Engineer: A tyrosine on the target offers its hydroxyl from an otherwise greasy stretch of helix, and I want to know what a binder needs around it. The target is a DUF2059 domain-containing protein from Roseimicrobium, possibly just one domain of it.

The target sequence is: MKILKTTFLAAFILPAALLHAEPSAENLAAAKKLADTINLKEQMDAGFAAMMPMVDQLSQQLKLDAAGKAELVQLYKDWFEKDLDQAKMMGNIVTLYAETFTVQELDGLRDFYQTPLGKKALKVLPEIMQKGAQLGMDEAKTKEQALMTRLNAFIEKHKPKN

The starting minibinder, 81 residues long, is: MKSSSSSLSSLRRRIRRSVAFFIAGFMLFIGDFFIQNLHIAAALSGGGNKKHLRSLADRLEKKIFDVADDIIDDFLDDLDD

Predicted starting complex, target first:
Amino acid sequence: MKILKTTFLAAFILPAALLHAEPSAENLAAAKKLADTINLKEQMDAGFAAMMPMVDQLSQQLKLDAAGKAELVQLYKDWFEKDLDQAKMMGNIVTLYAETFTVQELDGLRDFYQTPLGKKALKVLPEIMQKGAQLGMDEAKTKEQALMTRLNAFIEKHKPKN
Amino acid sequence: MKSSSSSLSSLRRRIRRSVAFFIAGFMLFIGDFFIQNLHIAAALSGGGNKKHLRSLADRLEKKIFDVADDIIDDFLDDLDD
């Protein structure tokens, strides 16, 4: 059994040869300033919150009462706040930015997020990304259901006679 | 034949699917934000650096879906059989 609870970002870390640069102290400082401007912790919290409707759906599928639902929600919160090493994850994200972008690009991103459009993007992009993922999953679920209907008919037609 | 065992197996699969999609969705959220910043930085850049950043964004988009699929498959495969 292969558990993917360890470092999600390790799967995203680009090979060093792809970037051709190790982070300088200046790159790290610029990446930290960008992370502060974005409020990286709030972005992680927003990402977690955006996924919580799936927990509500699970609660309904399990037919939990209000106390059971609250317990289920708390299980996900405990995982996010206690089991997920958020400090390490944020540090790895800062390092990834420092390894990927030049100081000028990091400063440019920071300047963008300080514009009215950039501030709006920080507010609304978490919800748009969550909604887009949900719409894609809903479409796939609909197509999977249609395939299962075809497969059930095929199975009924070809099932062993007994 | 164990009717309660079959019901429990079905219930476990629903829970595992929900967990797998939750974790994959959270990971995609983090990765998509990074890819968005590659595109913004590319829009702010010129010449070879713009092309490099766009190429990197394209490769990561493909990889991020592969990683999400692996997460879902690992959770479902371990528990289905």

Analyst: That is target Tyr97. The binder's first helix lies along a largely hydrophobic surface, with Asn37 hydrogen bonding to target Tyr97 and Tyr113, and its second helix adds scattered contacts. Every structure and binding effect here comes from a model, without any assay. Each variant is compared with the template, the best binder so far.

Engineer: Should p.Ile23Val/p.Leu53Met bind worse than the template?

Analyst: Yes, far worse, by prediction. In the template, binder Ile23 rests on target Phe8, and binder Leu53 on target Phe101. Valine is shorter and methionine more flexible, so either contact might loosen, but the variant has no reliable pose to show which.

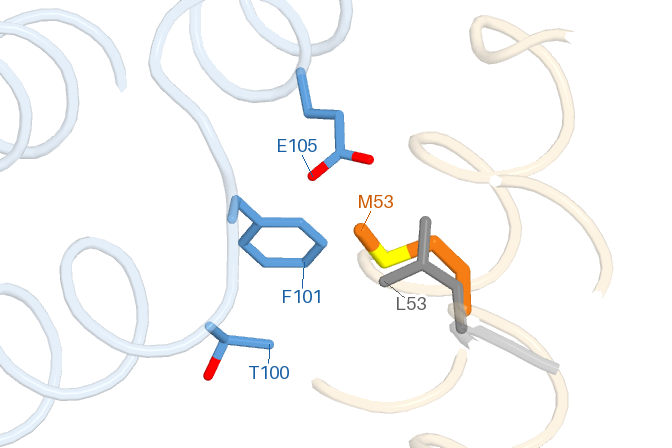
p.Leu53Met overlaid on the template's pose, with the old side chain gray, the new one orange, and target Thr100, Phe101 and Glu105 blue. The close-ups each come from a single predicted structure, whose polar contacts are dashed; only those that persist from model to model count as bonds in the text.

Engineer: True or false: p.Asn37Asp/p.His52Arg favors binding.

Analyst: True in the model, and it becomes the template. Binder Asp37 keeps the hydrogen bonds to target Tyr97 and Tyr113. Binder His52 has no lasting contact, whereas Arg52 forms a salt bridge with target Glu105 and a hydrogen bond to the backbone of target Thr100. Arginine's reach and charge plausibly help, though the pose also shifts and the mutations come together.

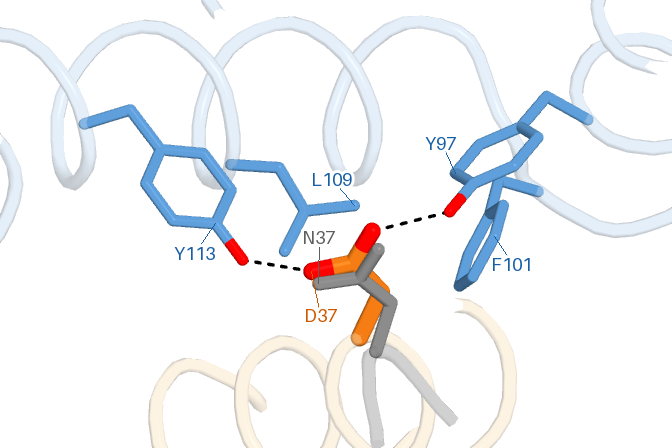
p.Asn37Asp beside target Tyr97, Phe101, Leu109 and Tyr113.

Engineer: Does p.Arg52His/p.Ala68Thr weaken or strengthen binding?

Analyst: It weakens predicted binding. Restoring histidine removes the binder's salt bridge to target Glu105 and its bond to target Thr100, and the pose moves. Binder position 68 makes no steady contact as either alanine or threonine. That supports a role for Arg52, although threonine could also disturb its own helix.

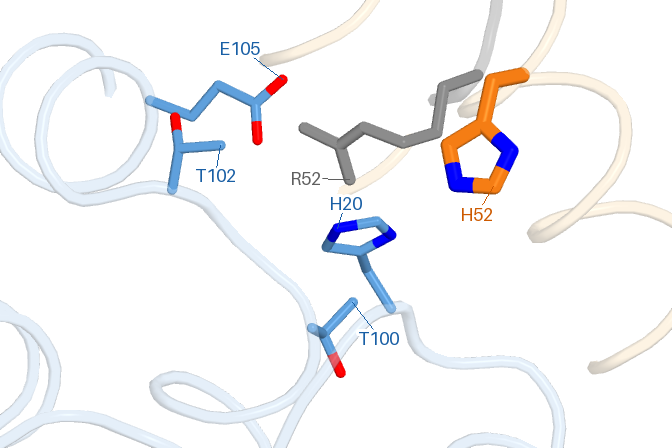
p.Arg52His with target His20, Thr100, Thr102 and Glu105.

Engineer: I'm tempted to drop p.Ile15Val/p.Phe33Ile. Would I miss a better binder?

Analyst: Yes, it is predicted to bind better and is the new template. Binder position 15 only grazes target Leu58 and Leu62, before and after. Binder Phe33 lies against target Ile38, Gln43 and Leu122, while Ile33 keeps only Gln43. Elsewhere, binder Ile23 gains target Leu4, binder Ile30 gains target Met89, and binder Met27 trades Met89 for target Phe8. Smaller side chains may let the helix settle differently.

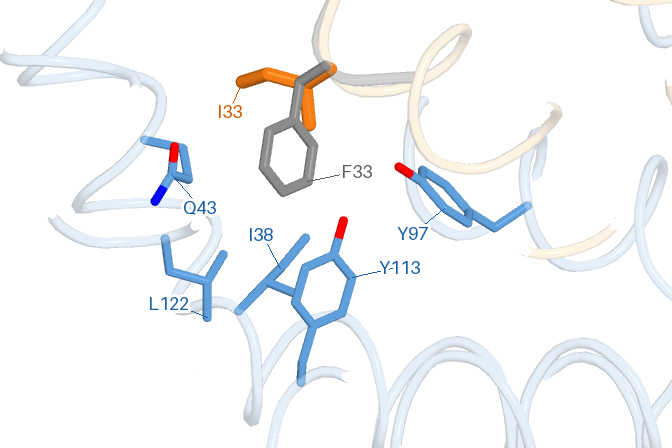
p.Phe33Ile among target Ile38, Gln43, Tyr97, Tyr113 and Leu122.

Engineer: Does p.Phe22Tyr/p.Ile64Thr make the binder less effective?

Analyst: Yes, much less, as modelled. Binder Phe22 nestles among target Phe48, Met51, Met52, Val55 and Tyr76. Tyrosine keeps those neighbors and adds a hydrogen bond to the Phe48 backbone, but that may not repay burying a hydroxyl. Meanwhile, threonine at binder position 64 loses isoleucine's light touch on target Ala11, and binder Val67 loses Ala11 too. Either mutation could be responsible.

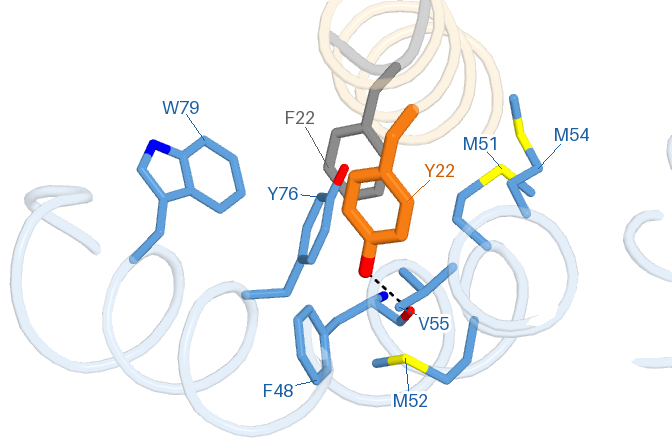
p.Phe22Tyr amid target Phe48, Met51, Met52, Val55 and Tyr76.

Engineer: Tell me plainly whether p.Asp37Met/p.Ser45Leu helps or harms.

Analyst: It harms predicted binding severely, leaving no trustworthy pose. Methionine cannot match the hydrogen bonds from binder Asp37 to target Tyr97 and Tyr113, which seems the likelier cause. However, binder Ser45, in a loop brushing target Glu105, also becomes bulky and hydrophobic.

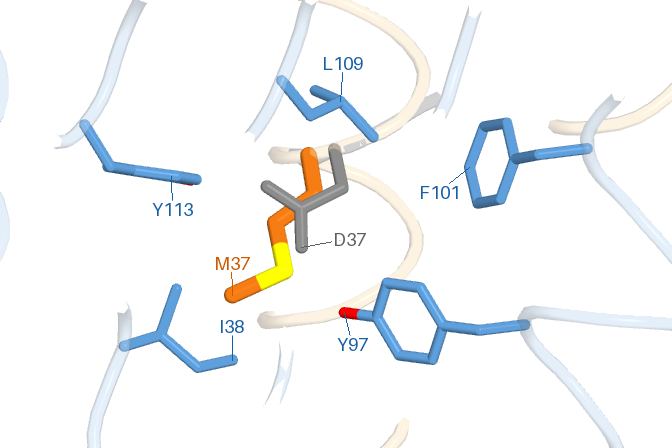
p.Asp37Met superimposed on the template's pose near target Tyr97, Leu109 and Tyr113.

Engineer: We have to choose what to keep, so should p.Met27Tyr/p.Phe34Thr bind worse than the template?

Analyst: Yes, the prediction is far worse. Binder Met27 sits against target Phe8 and Ala11, where a rigid ring might not fit. Binder Phe34 covers target Leu96, Tyr97, Thr100 and Phe101, a mostly nonpolar patch that may dislike threonine's hydroxyl. The model cannot place this variant with confidence, so both ideas are inferences.

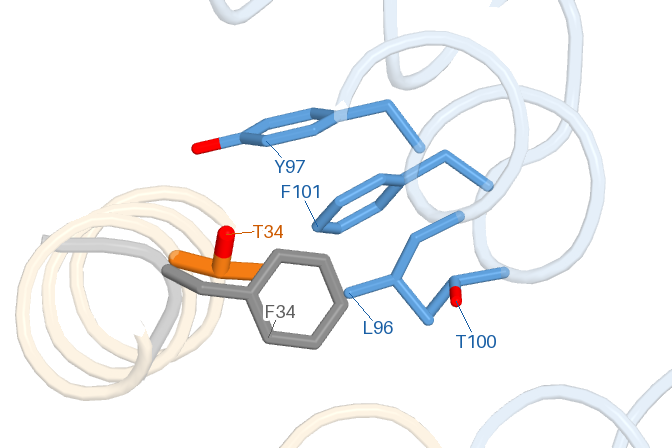
p.Phe34Thr laid over the template's pose, with target Leu96, Tyr97, Thr100 and Phe101.

Engineer: True or false: p.Gly25Leu/p.Ala41Leu would favor binding.

Analyst: False; it is expected to disfavor binding strongly. Binder Gly25 just skims target Met51, and binder Ala41 tucks against target Phe101 and Leu109. Leucine adds bulk where the chains already approach closely, so crowding is plausible at either position, but no dependable pose emerges to confirm it.

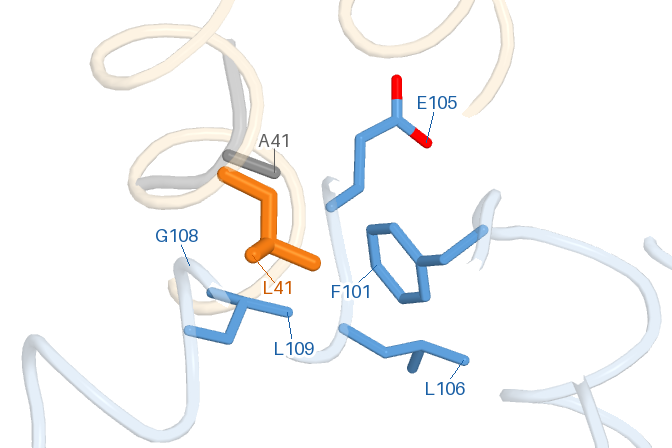
p.Ala41Leu overlaid on the template's pose near target Phe101, Glu105, Gly108 and Leu109.

Engineer: Is binding weaker or stronger with p.Phe34Val/p.Gln36Arg?

Analyst: Stronger, by prediction, so both mutations enter the template. Binder Val34 retains target Leu96 and Tyr97 but gives up Thr100 and Phe101, and binder Leu38 picks up Thr100. Binder Gln36 hardly reaches target Leu125, whereas Arg36 hydrogen bonds to target Tyr113. Neither mutation is isolated, but position 34 evidently can do without a ring. The earlier threonine variant may therefore have suffered from polarity or from its partner mutation.

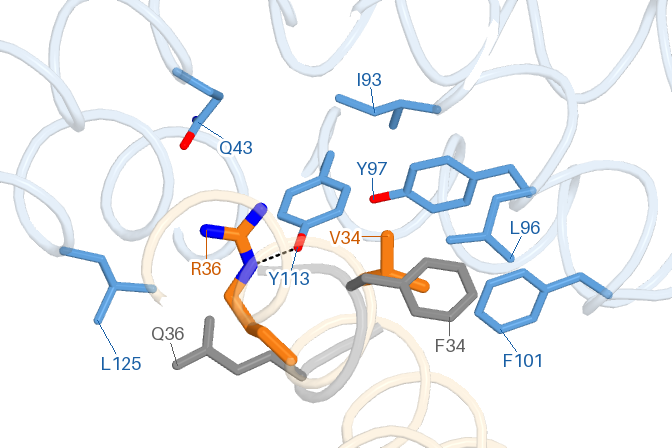
p.Phe34Val/p.Gln36Arg with target Leu96, Tyr97, Phe101, Tyr113 and Leu125.

Engineer: If I drop p.Ile23Leu/p.Phe29Leu, do I lose a better binder?

Analyst: No, it should bind about the same, so the template stays. Binder Leu23 keeps target Phe8 and adds Leu4 and Trp79. Binder Leu29 keeps target Gly47 and Met129, exchanging Ala46 and Ala50 for Met51. Both positions seem to accept another hydrophobic shape, and the added contacts bring no evident net gain.

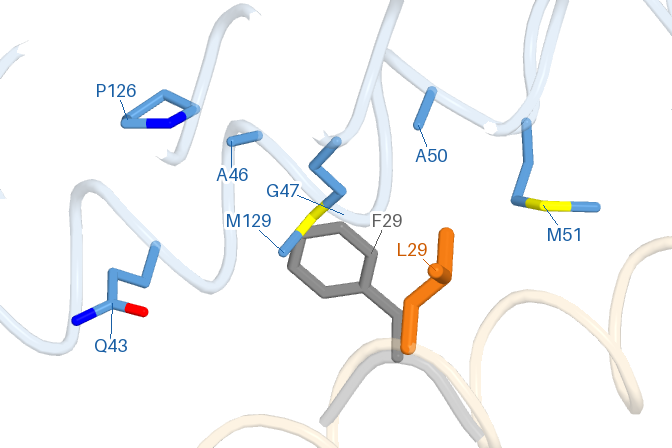
p.Phe29Leu beside target Ala46, Gly47, Ala50, Met51 and Met129.

Engineer: Does p.Asp32Asn/p.Asp78Gln render the binder less effective?

Analyst: No, it is modelled as about equally effective. Binder position 32 loses a faint contact with target Met129, while position 78 goes from no steady contact to brushing target Met1, Ile3 and Leu4. These negative charges appear to be peripheral.

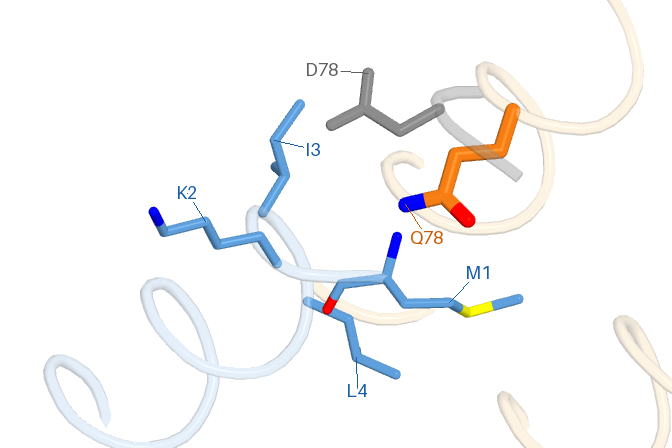
p.Asp78Gln near target Met1, Lys2, Ile3 and Leu4.

Engineer: Plainly, does p.Val19Ala/p.Phe21Tyr help or harm?

Analyst: Neither, really, in the prediction. Binder position 19 stays in marginal contact with target Tyr76, and Tyr21 leans on target Met54 as phenylalanine does. Position 21 is less enclosed by the target than its neighbor Phe22, which may leave room for a hydroxyl.

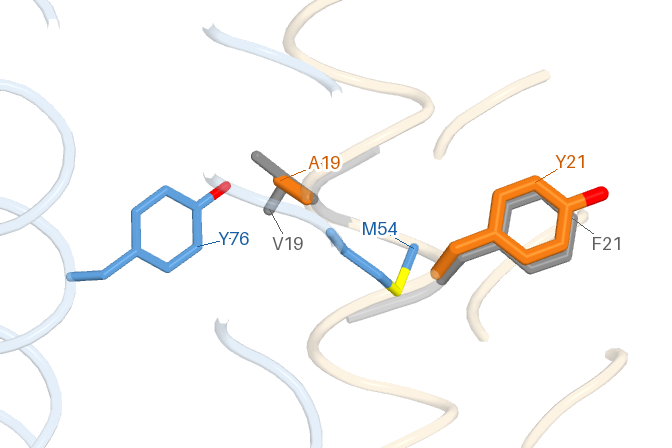
p.Val19Ala/p.Phe21Tyr with target Met54 and Tyr76.

Engineer: Should I expect p.Asp74Glu/p.Asp78Gln to bind worse than the template?

Analyst: No, expect about the same. Neither binder aspartate holds a steady contact. The longer Glu74 hydrogen bonds to target Thr7 and Gln78 meets target Ile3, while binder Leu60 loses target Leu18. Contacts at this edge may be worth little, or the gains and loss may cancel.

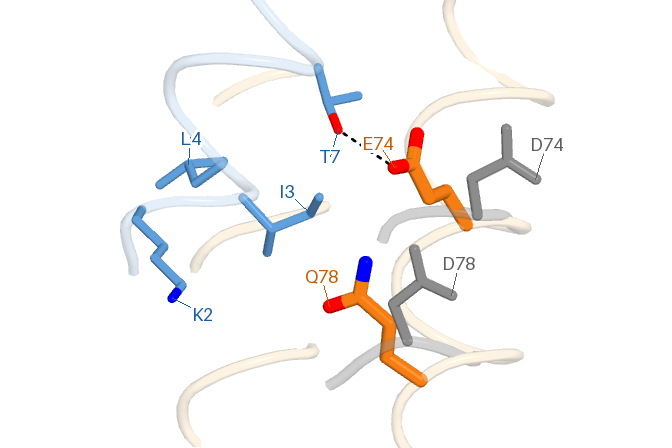
p.Asp74Glu/p.Asp78Gln alongside target Lys2, Ile3, Leu4 and Thr7.

Engineer: True or false: p.Phe29Tyr/p.Ile30Val favors binding.

Analyst: False; computed binding is essentially unaffected. Binder Tyr29 covers target Ala46, Gly47, Ala50 and Met129 just as phenylalanine does. Binder Val30 keeps target Ile93 and swaps Met44 for Met89, while binder Ile23 loses target Phe8. This stretch seems to tolerate modest repacking.

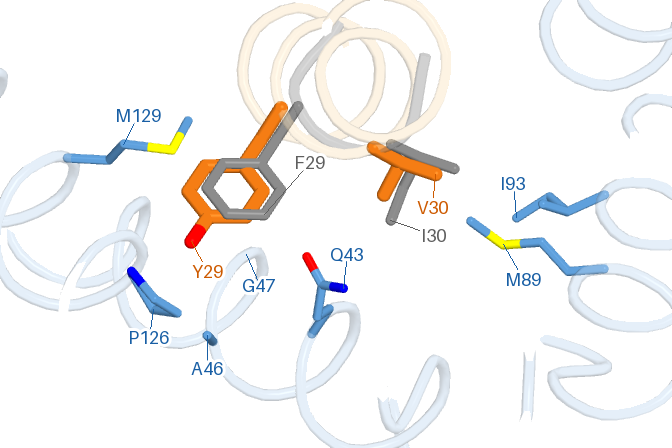
p.Phe29Tyr/p.Ile30Val among target Ala46, Gly47, Met89, Ile93 and Met129.

Engineer: Does p.Phe21Tyr/p.Met27Ile weaken or strengthen binding?

Analyst: Neither; predicted binding is steady. Binder Tyr21 again rests on target Met54. Binder Ile27 meets target Phe8 where methionine meets Phe12, and binder Ile40 gains target Tyr113. Trading one aromatic partner for another is plausibly an even exchange.

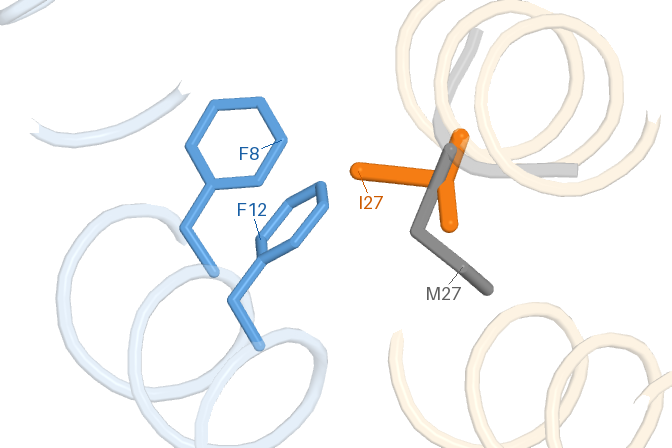
p.Met27Ile next to target Phe8 and Phe12.

Engineer: I'm inclined to drop p.Leu53His/p.Asp78Glu. Would that cost me a better binder?

Analyst: No, drop it; predicted binding declines sharply. Binder Leu53 lies against target Phe101 and Glu105. Histidine gains a hydrogen bond to Glu105 but abandons Phe101, and binder Ile23, Ala41 and Leu60 also lose contacts. Binder position 78 has no steady partner as either acid, so lost hydrophobic packing around position 53 is the likelier explanation.

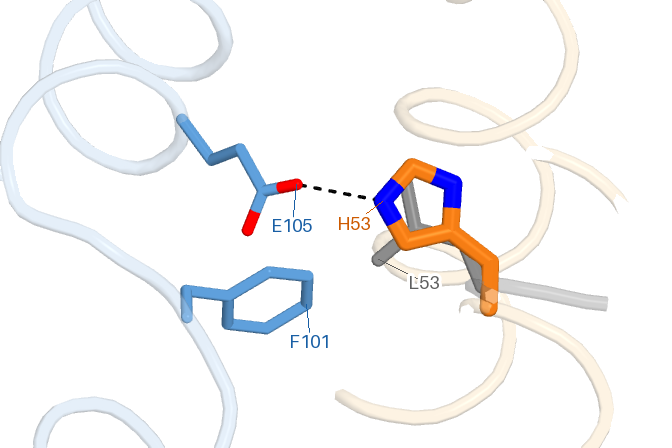
p.Leu53His facing target Phe101 and Glu105.

Engineer: Which design comes out best overall?

Analyst: The one carrying p.Ile15Val/p.Phe33Ile/p.Phe34Val/p.Gln36Arg/p.Asn37Asp/p.His52Arg. It is predicted to bind far better than the starting binder, with a confidently modelled interface.

Its sequence is: MKSSSSSLSSLRRRVRRSVAFFIAGFMLFIGDIVIRDLHIAAALSGGGNKKRLRSLADRLEKKIFDVADDIIDDFLDDLDD

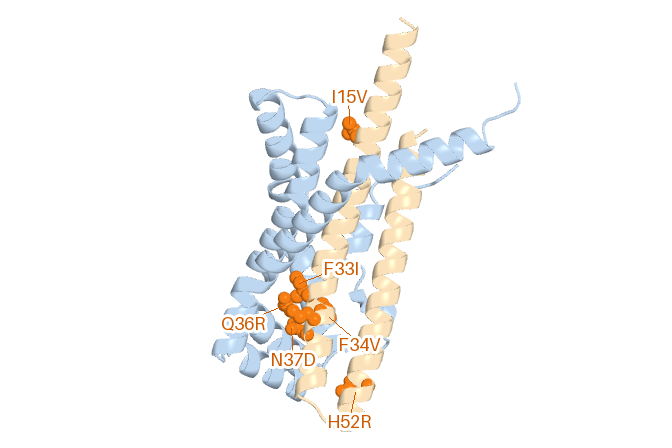
The whole final complex, with the target pale blue, the binder pale orange, and side chains that differ from the start as orange spheres.

Engineer: So what does this target want from a binder?

Analyst: The predictions favor a hydrophobic helical face with a few well-placed polar groups. Binder Phe22 fills the pocket around target Phe48 and Met51, and binder Phe26, which no variant changes, reaches target Phe80, Leu84 and Met89. Binder Asp37 accepts hydrogen bonds from target Tyr97 and Tyr113, binder Arg36 also engages Tyr113, and binder Arg52 pairs with target Glu105. Around target Phe101, the favored binder has a small alanine at 41 and leucines at 38 and 53. Branched aliphatic side chains suit binder positions 33 and 34, while 21, 23, 27, 29 and 30 allow some conservative changes.

Because the mutations come in pairs, the warnings are provisional. The predictions argue against added polarity at binder positions 22, 34 and 53, bulk at 25 and 41, and a nonpolar residue at 37. They also caution against pairing Val23 with Met53, and against giving up hydrophobic packing for a new hydrogen bond.